# A nanobody against a TIGR04076 family protein

The starting design is a nanobody that lays its binding loops across the strands and neighbouring loops of a TIGR04076 family protein from Oscillospiraceae. All structures and binding effects here are computed, not measured.

Target sequence: MKRVRITVLKCAWNEDLVEKYASPGLRPCDYHQPGQVYYTNGWQKPEGMCDNAWKSMMEYAMTLAHGGGNFYNGELKDPKAFIASCNDGFRPVSFLLEATEDDAPIFM

Starting nanobody: EVQLVESGGGLVQAGGSLGLSCSASGLIFRIYEMGWYRQAPGKQREFVARILSNGSTDYADTVKGRFTISRDNAKNTVYLQMNSLKPEDTAVYYCSSEWTKLDKYWGQGTLVTVSS

Co-folded model of the target and the binder:
Amino acid sequence: MKRVRITVLKCAWNEDLVEKYASPGLRPCDYHQPGQVYYTNGWQKPEGMCDNAWKSMMEYAMTLAHGGGNFYNGELKDPKAFIASCNDGFRPVSFLLEATEDDAPIFM
Amino acid sequence: EVQLVESGGGLVQAGGSLGLSCSASGLIFRIYEMGWYRQAPGKQREFVARILSNGSTDYADTVKGRFTISRDNAKNTVYLQMNSLKPEDTAVYYCSSEWTKLDKYWGQGTLVTVSS
Repeated sequence: MKRVRITVLKCAWNEDLVEKYASPGLRPCDYHQPGQVYYTNGWQKPEGMCDNAWKSMMEYAMTLAHGGGNFYNGELKDPKAFIASCNDGFRPVSFLLEATEDDAPIFM
Repeated sequence: EVQLVESGGGLVQAGGSLGLSCSASGLIFRIYEMGWYRQAPGKQREFVARILSNGSTDYADTVKGRFTISRDNAKNTVYLQMNSLKPEDTAVYYCSSEWTKLDKYWGQGTLVTVSS
């Protein structure tokens, strides 16, 4: 299996949706900040990663760890990468997944 | 502006030891994977060692057990301790930093010469 690097690129705030639909007191995501880096073997959630974010990306991480890629017939410039987001419609966090050249053990 | 500046290169006899340093500026050091690569005359640049932002390390098979990479996030510095040096370790050693594959930087290199 290849080690997959997961990088937090962007933490968005959909202000118009928050103002219209959110309950009082909703705040930007505090699980993740831009610049954070995580590593996975494709199936184990990295320590400190939000469970909902992991649900949104695990099948892509698993595919990359096994040498797959070229998602959606080459949507990304790098055929060994993917852009995922968490499933929060108010404050989505965007992640870059990259297969590395390094091997990862089955258990990290 | 990102700058990586290597130091510590020089001439050393086979069996000897040498420590390299790389000082980084213009980046948030702690989130970067740091590494060392080397290039001998007439050869392609090859991987030597890397240290991930979480502290995990990887080594080329040719240097395992002899070289040790470490980092000091407080000083924005990565180190390569080279022990049991051989003439085939002669090369220009380059420091690298990588956040993503599109955000990778290189130093200008420091020459290490191992005499027999």

Numbering is sequential along each chain, not by an antibody scheme. In CDR1, I31 rests on target G35 and E33 forms a salt bridge with target R5. In CDR2, L52 lies against target R3 and Y39, N54 touches Y39, and R50 and D58 pair with target D102 and R3, respectively. CDR3, from binder E98 to K101, runs past target R5, T7, G35, L96 and D78. Each trial mutates the baseline, meaning the best design so far, and is compared with it.

## The three loops and the target's arginines

Trial 1. I'm tempted to drop I31N+R50H+T100I. Would that mean missing a better binder?

Result: No, drop it; predicted binding declines sharply. The variant has no reliable docked position. Histidine is usually uncharged, so it probably cannot replace R50's salt bridge to target D102. The residues facing target G35, T7 and L96 change too, so the cause stays open.

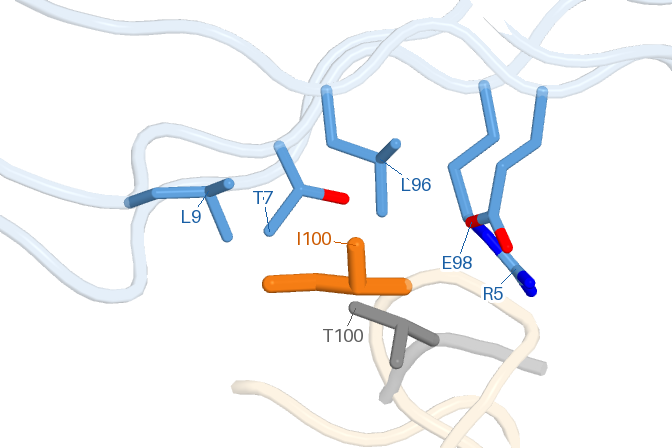
T100I overlaid on the earlier pose near target T7 and L96, with the old side chain gray, the new one orange and target residues blue. Here and below, any dashes link polar atoms that lie close in one sampled model; the text follows the consensus of the predictions, so the two can differ.

Trial 2. What would you expect from L52F?

Result: Expect much weaker binding. Leucine packs against target R3 and Y39, whereas the phenylalanine variant finds no convincing pose. A flat, rigid ring may fit this spot less well than branched leucine.

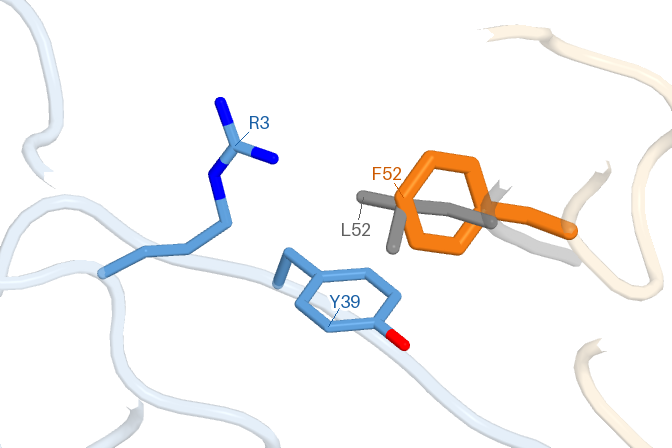
L52F beside target R3 and Y39.

Trial 3. Is I31A+E98T+K101R an upgrade?

Result: No, a large predicted downgrade, with no dependable pose. Threonine lacks the charge binder E98 uses to pair with target R5, a plausible cause. However, the side chain on target G35 also shrinks and the partner of target D78 changes.

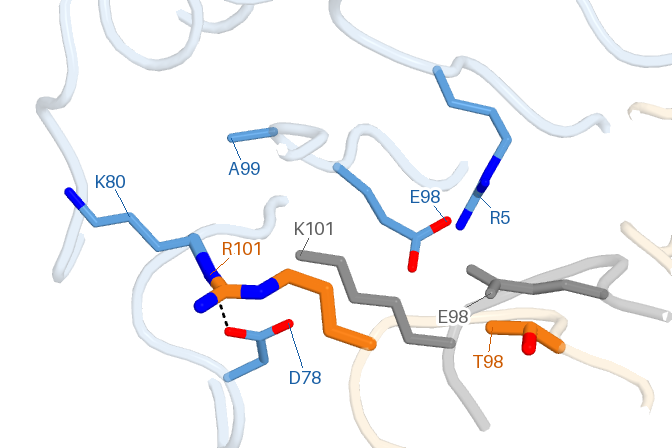
K101R and E98T among target R5, D78 and E98.

Trial 4. Give me a call on E33Q: keep, cut, or indifferent?

Result: Cut; modelled binding worsens greatly, and the docking becomes uncertain. Glutamine is nearly glutamate's shape but neutral, which suggests that the salt bridge to target R5 is an anchor.

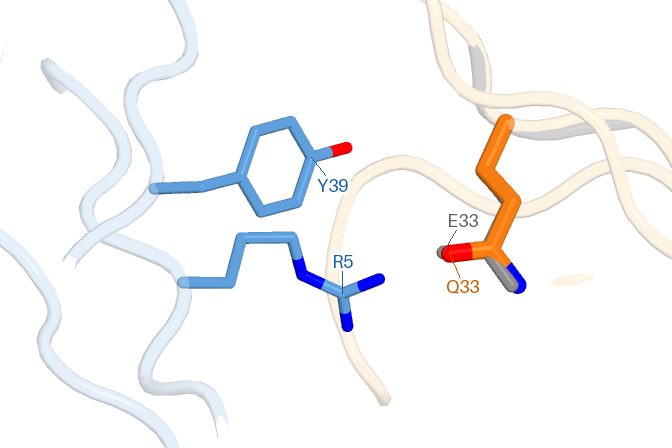
E33Q overlaid on the earlier pose, with target R5 and Y39.

Trial 5. Would dropping E33R+L52Y+T100L mean missing a better binder?

Result: No; predicted binding falls steeply, leaving no trustworthy pose. Arginine at 33 would face target R5 with a like charge. Larger side chains at 52 and 100 could also disturb packing on target Y39 and L96.

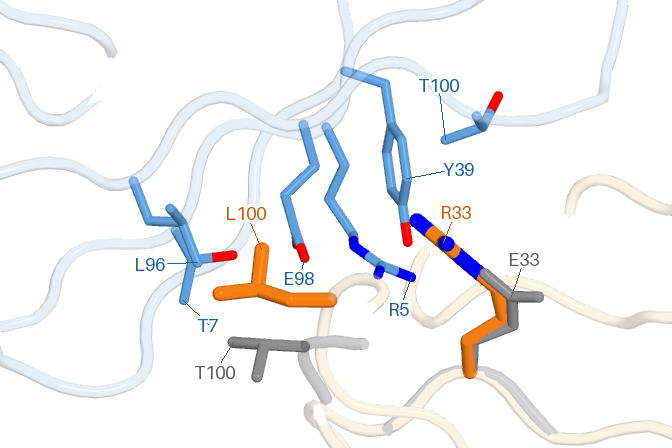
T100L and E33R overlaid on the earlier pose near target R5, T7, Y39 and L96.

## The surface from target G35 to Y39

Trial 6. What would you expect from S53V+S56H+W99Q?

Result: Expect stronger binding, probably. S53 only grazes target V37 and Y39, while valine packs on both and makes a backbone hydrogen bond to Y39. Binder E33 also gains a hydrogen bond to Y39 and packing on Y39 and R5. Q99 keeps tryptophan's hydrogen bonds to target R5 and G35, and H56, replacing a serine with no steady contact, just brushes R3. A closer fit around Y39 is a likely explanation, though no mutation is isolated. All three enter the baseline.

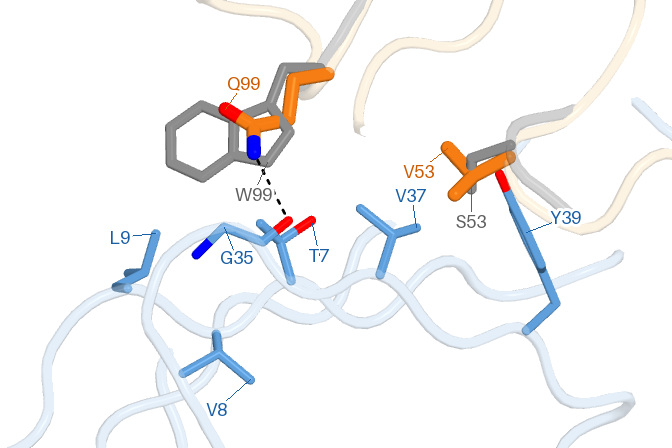
W99Q and S53V along target T7, G35, V37 and Y39.

Trial 7. Is I31K an upgrade?

Result: No, more of a predicted sidegrade. Lysine still rests on target G35 and adds a hydrogen bond to the backbone of P34, to no clear benefit. I31 stays.

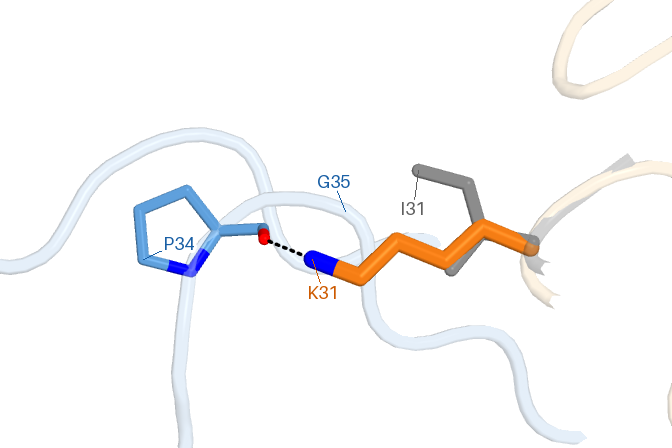
I31K next to target P34 and G35.

Trial 8. Your call on L52W: keep, cut, or indifferent?

Result: Cut; predicted binding worsens. Tryptophan packs on target R3 and Y39 as leucine does, but R3 trades its salt bridge with binder D58 for one with E33. The bulky ring seems to rearrange its surroundings without improving the fit.

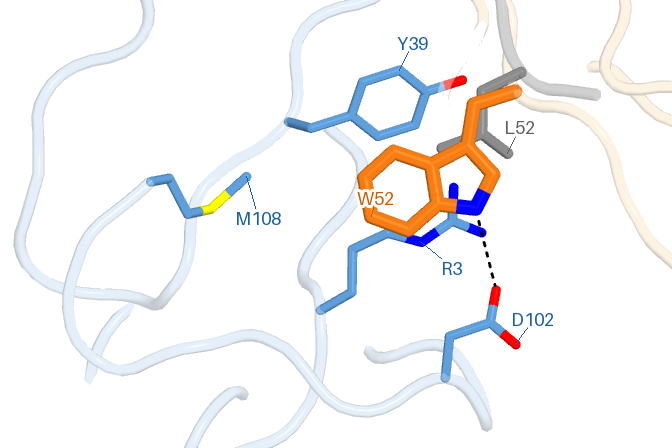
L52W with target R3, Y39 and D102.

## The charged flanks and the contacts between them

Trial 9. I'm tempted to drop N54D+D58S+K101R. Would I miss a better binder?

Result: No, it is predicted to bind about the same. R101 keeps lysine's salt bridge to target D78, adds one to target E98 and hydrogen-bonds to the K80 backbone, but sits near positively charged target R5. S58 gives up the salt bridge to target R3 while removing a like charge beside D102. D54 stays on target Y39, and H56 gains a hydrogen bond to R3. Gains and losses may cancel, and the baseline stands.

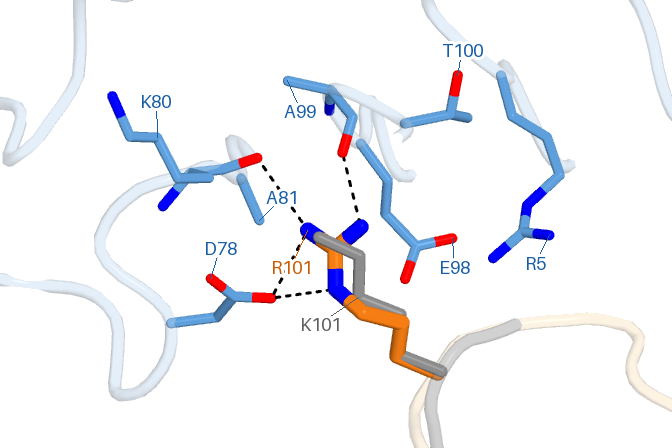
K101R among target R5, D78, K80 and E98.

Trial 10. What would you expect if I31N were applied alone?

Result: Expect stronger binding, most likely. Asparagine preserves the packing on target G35 and adds a hydrogen bond to its backbone. Glycine leaves the main chain accessible, and a short amide may suit it better than isoleucine or long, flexible lysine. N31 joins the baseline, and looks an unlikely culprit for trial 1.

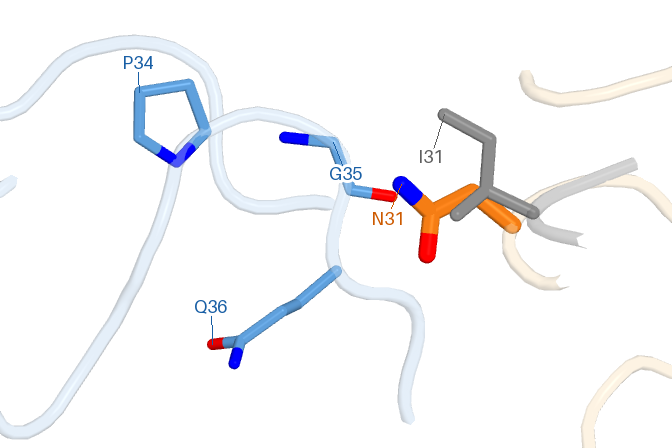
I31N beside target P34, G35 and Q36.

Trial 11. Is L52M an upgrade?

Result: No, a predicted downgrade. Methionine touches target R3 and Y39 just as leucine does, so the contacts do not explain the loss. Leucine's particular shape may matter.

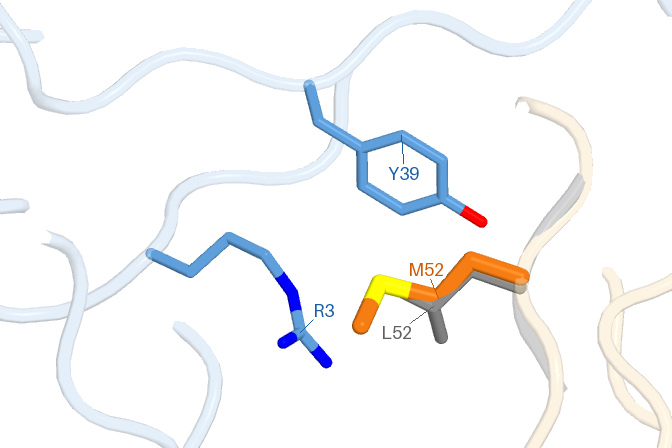
L52M against target R3 and Y39.

Trial 12. Give me a call on N54D+D58S+K101R, now with N31 present: keep, cut, or indifferent?

Result: Keep; modelled binding improves. R101 again bridges target D78 and E98 and reaches the K80 backbone, this time without the close approach to R5. D54 remains on target Y39, while S58 makes no steady contact, losing both the R3 salt bridge and the like charge near D102. Arginine's better placement may help, but the contacts show no direct link to N31, and credit belongs to the set. All three are carried forward.

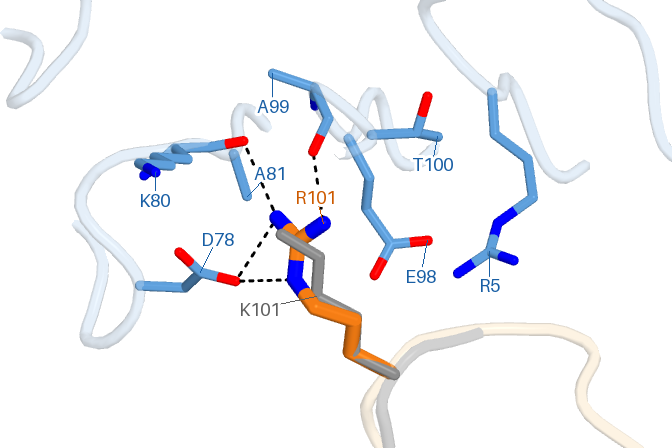
K101R with target D78, K80, E98 and A99.

## CDR2 packing and the CDR3 hydrogen bonds

Trial 13. Would I miss a better binder by dropping L52G+D54S+E98D?

Result: No, drop it; predicted binding collapses and no pose is convincing. Glycine removes the side chain lying on target R3 and Y39, and serine offers Y39 less surface. Aspartate keeps binder position 98 negative but may fall short of target R5.

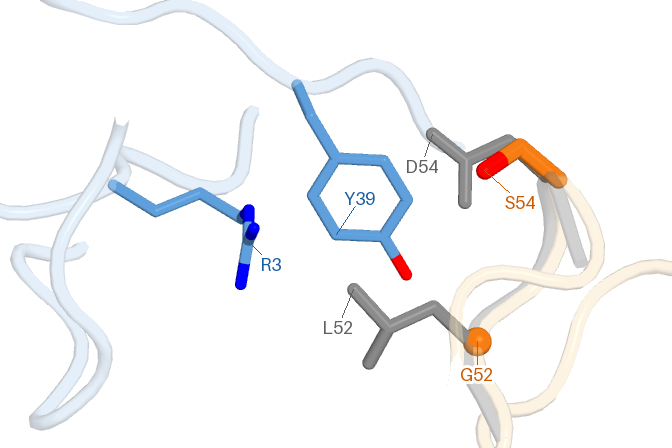
L52G and D54S overlaid on the earlier pose beside target R3 and Y39.

Trial 14. What would you expect from E33R+Q99L+R101L?

Result: Expect far weaker binding, with no settled pose. Position 33 again turns positive opposite target R5. The leucines can supply neither a side-chain hydrogen bond to target G35 nor salt bridges to target D78 and E98. Any of these could contribute.

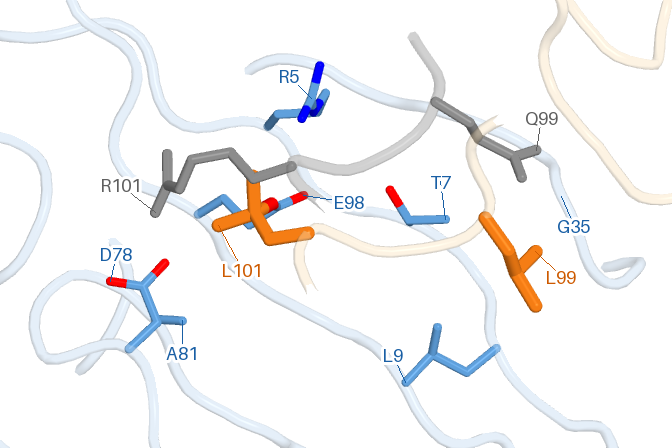
R101L and Q99L near target T7, G35, D78 and E98.

Trial 15. Is V53P+Q99W+R101K an upgrade?

Result: No, a steep predicted downgrade. Proline, which has no backbone NH, loses the hydrogen bond to target Y39 and the packing on V37. Binder E33 lets go of Y39 as well. K101 loses the salt bridge to target E98 and the bond to K80. W99's added packing on target L9 and a new hydrogen bond from S58 to target D102 apparently cannot compensate.

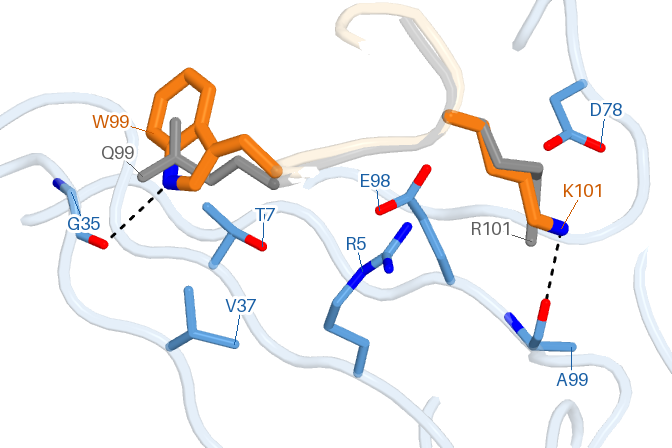
R101K and Q99W with target T7, G35, D78 and E98.

Trial 16. Your call on L52T+D54Q+Q99R: keep, cut, or indifferent?

Result: Cut; predicted binding worsens greatly. T52 and Q54 both touch target Y39, but the smaller threonine no longer packs on R3. R99 gains contacts with target T7 and V37 yet loses the hydrogen bond to G35, and binder N31 leaves G35 too. Losing hold at both sites may explain the drop.

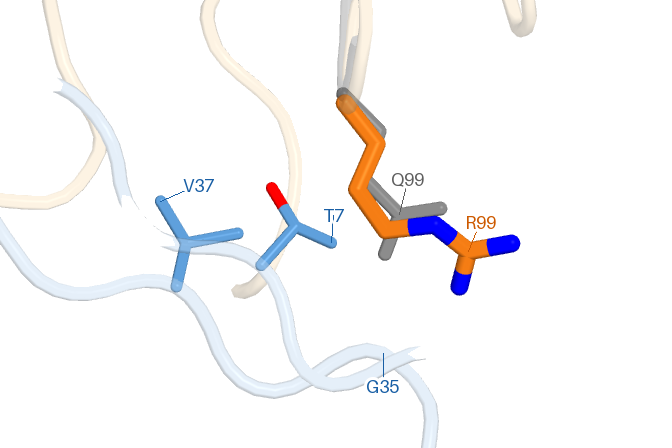
Q99R beside target T7, G35 and V37.

## The acidic patch and target Y39

Trial 17. I'm tempted to drop E33M+L52Y+R101W. Would that cost me a better binder?

Result: No; computed binding declines severely, and the variant has no reliable placement. Neutral side chains replace the partners of target R5 and of the acidic D78 and E98 patch, while a ring replaces L52. The lost salt bridges are likely contributors.

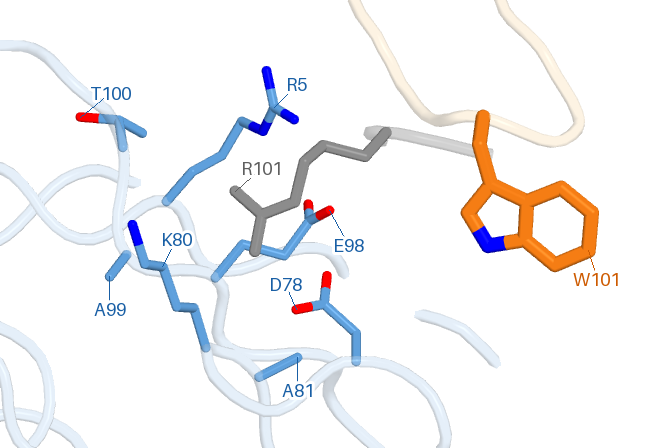
R101W overlaid on the earlier pose among target D78, K80 and E98.

Trial 18. What would you expect from N31P+L52G+R101E?

Result: Expect much weaker binding, with the pose in doubt. Glutamate would probably be repelled by target D78 and E98. Proline also cannot donate asparagine's hydrogen bond to target G35, and glycine strips away the packing on R3 and Y39.

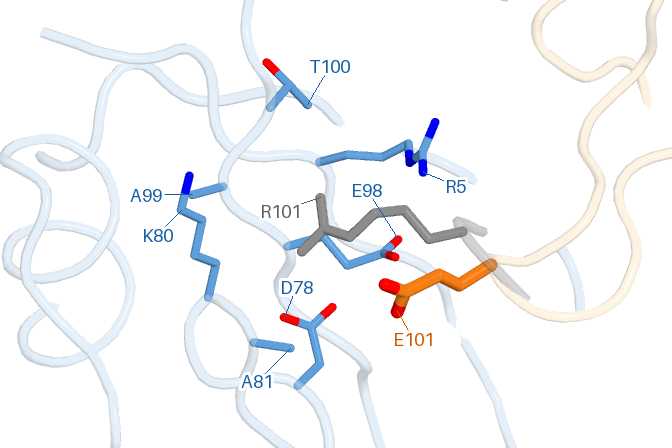
R101E overlaid on the earlier pose near target D78 and E98.

Trial 19. Is D54L an upgrade?

Result: No, a large predicted downgrade. Aspartate packs on target Y39, whereas leucine scarcely reaches it. Asparagine also packs there, so a short polar residue may suit this bend of CDR2, perhaps by holding its shape.

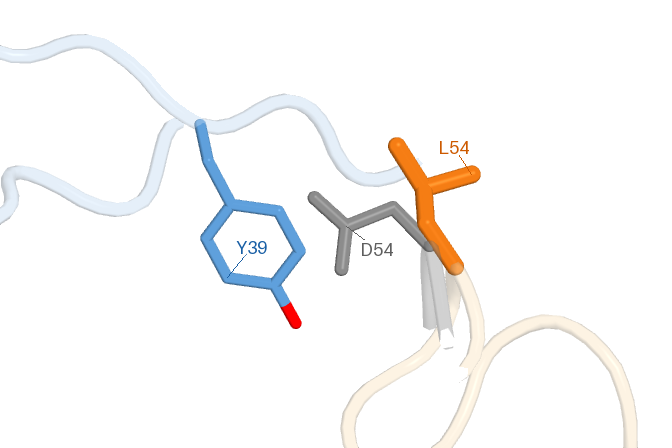
D54L beside target Y39.

## What the target wants

The best design comes from trial 12 and carries I31N+S53V+N54D+S56H+D58S+W99Q+K101R. It is predicted to bind far better than the start, with moderate confidence in the modelled interface.

Final nanobody: EVQLVESGGGLVQAGGSLGLSCSASGLIFRNYEMGWYRQAPGKQREFVARILVDGHTSYADTVKGRFTISRDNAKNTVYLQMNSLKPEDTAVYYCSSEQTRLDKYWGQGTLVTVSS

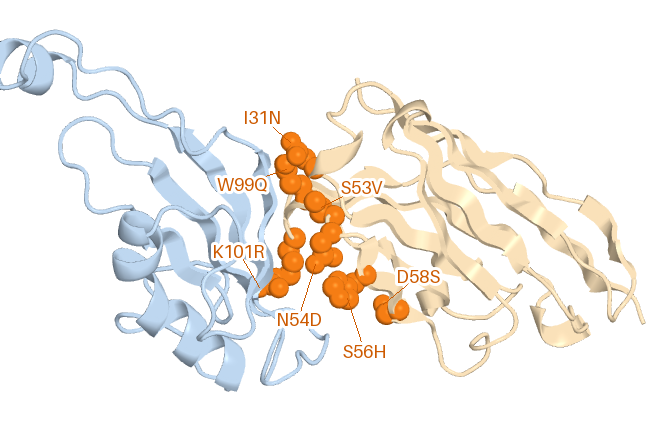
The final complex, with the target pale blue, the binder pale orange and side chains that differ from the start as orange spheres.

The predictions favor matching charges: binder E33 and E98 against target R5, R50 against D102, and R101 against target D78 and E98. Only E33 is tested alone, and even its neutral counterpart fares far worse.

Around target Y39, they favor leucine at binder position 52, valine at 53 and a short polar residue at 54. At target G35, they favor backbone hydrogen bonds from N31 and Q99, with binder T100 packed nearby on T7 and L96. Support for V53, Q99, T100 and R101 comes only from combined mutations.

The predictions argue against removing E33's negative charge, replacing L52 with a ring or methionine, and putting leucine at 54. Less directly, they also disfavor shrinking residue 52, proline at 53, and a neutral or acidic residue at 101.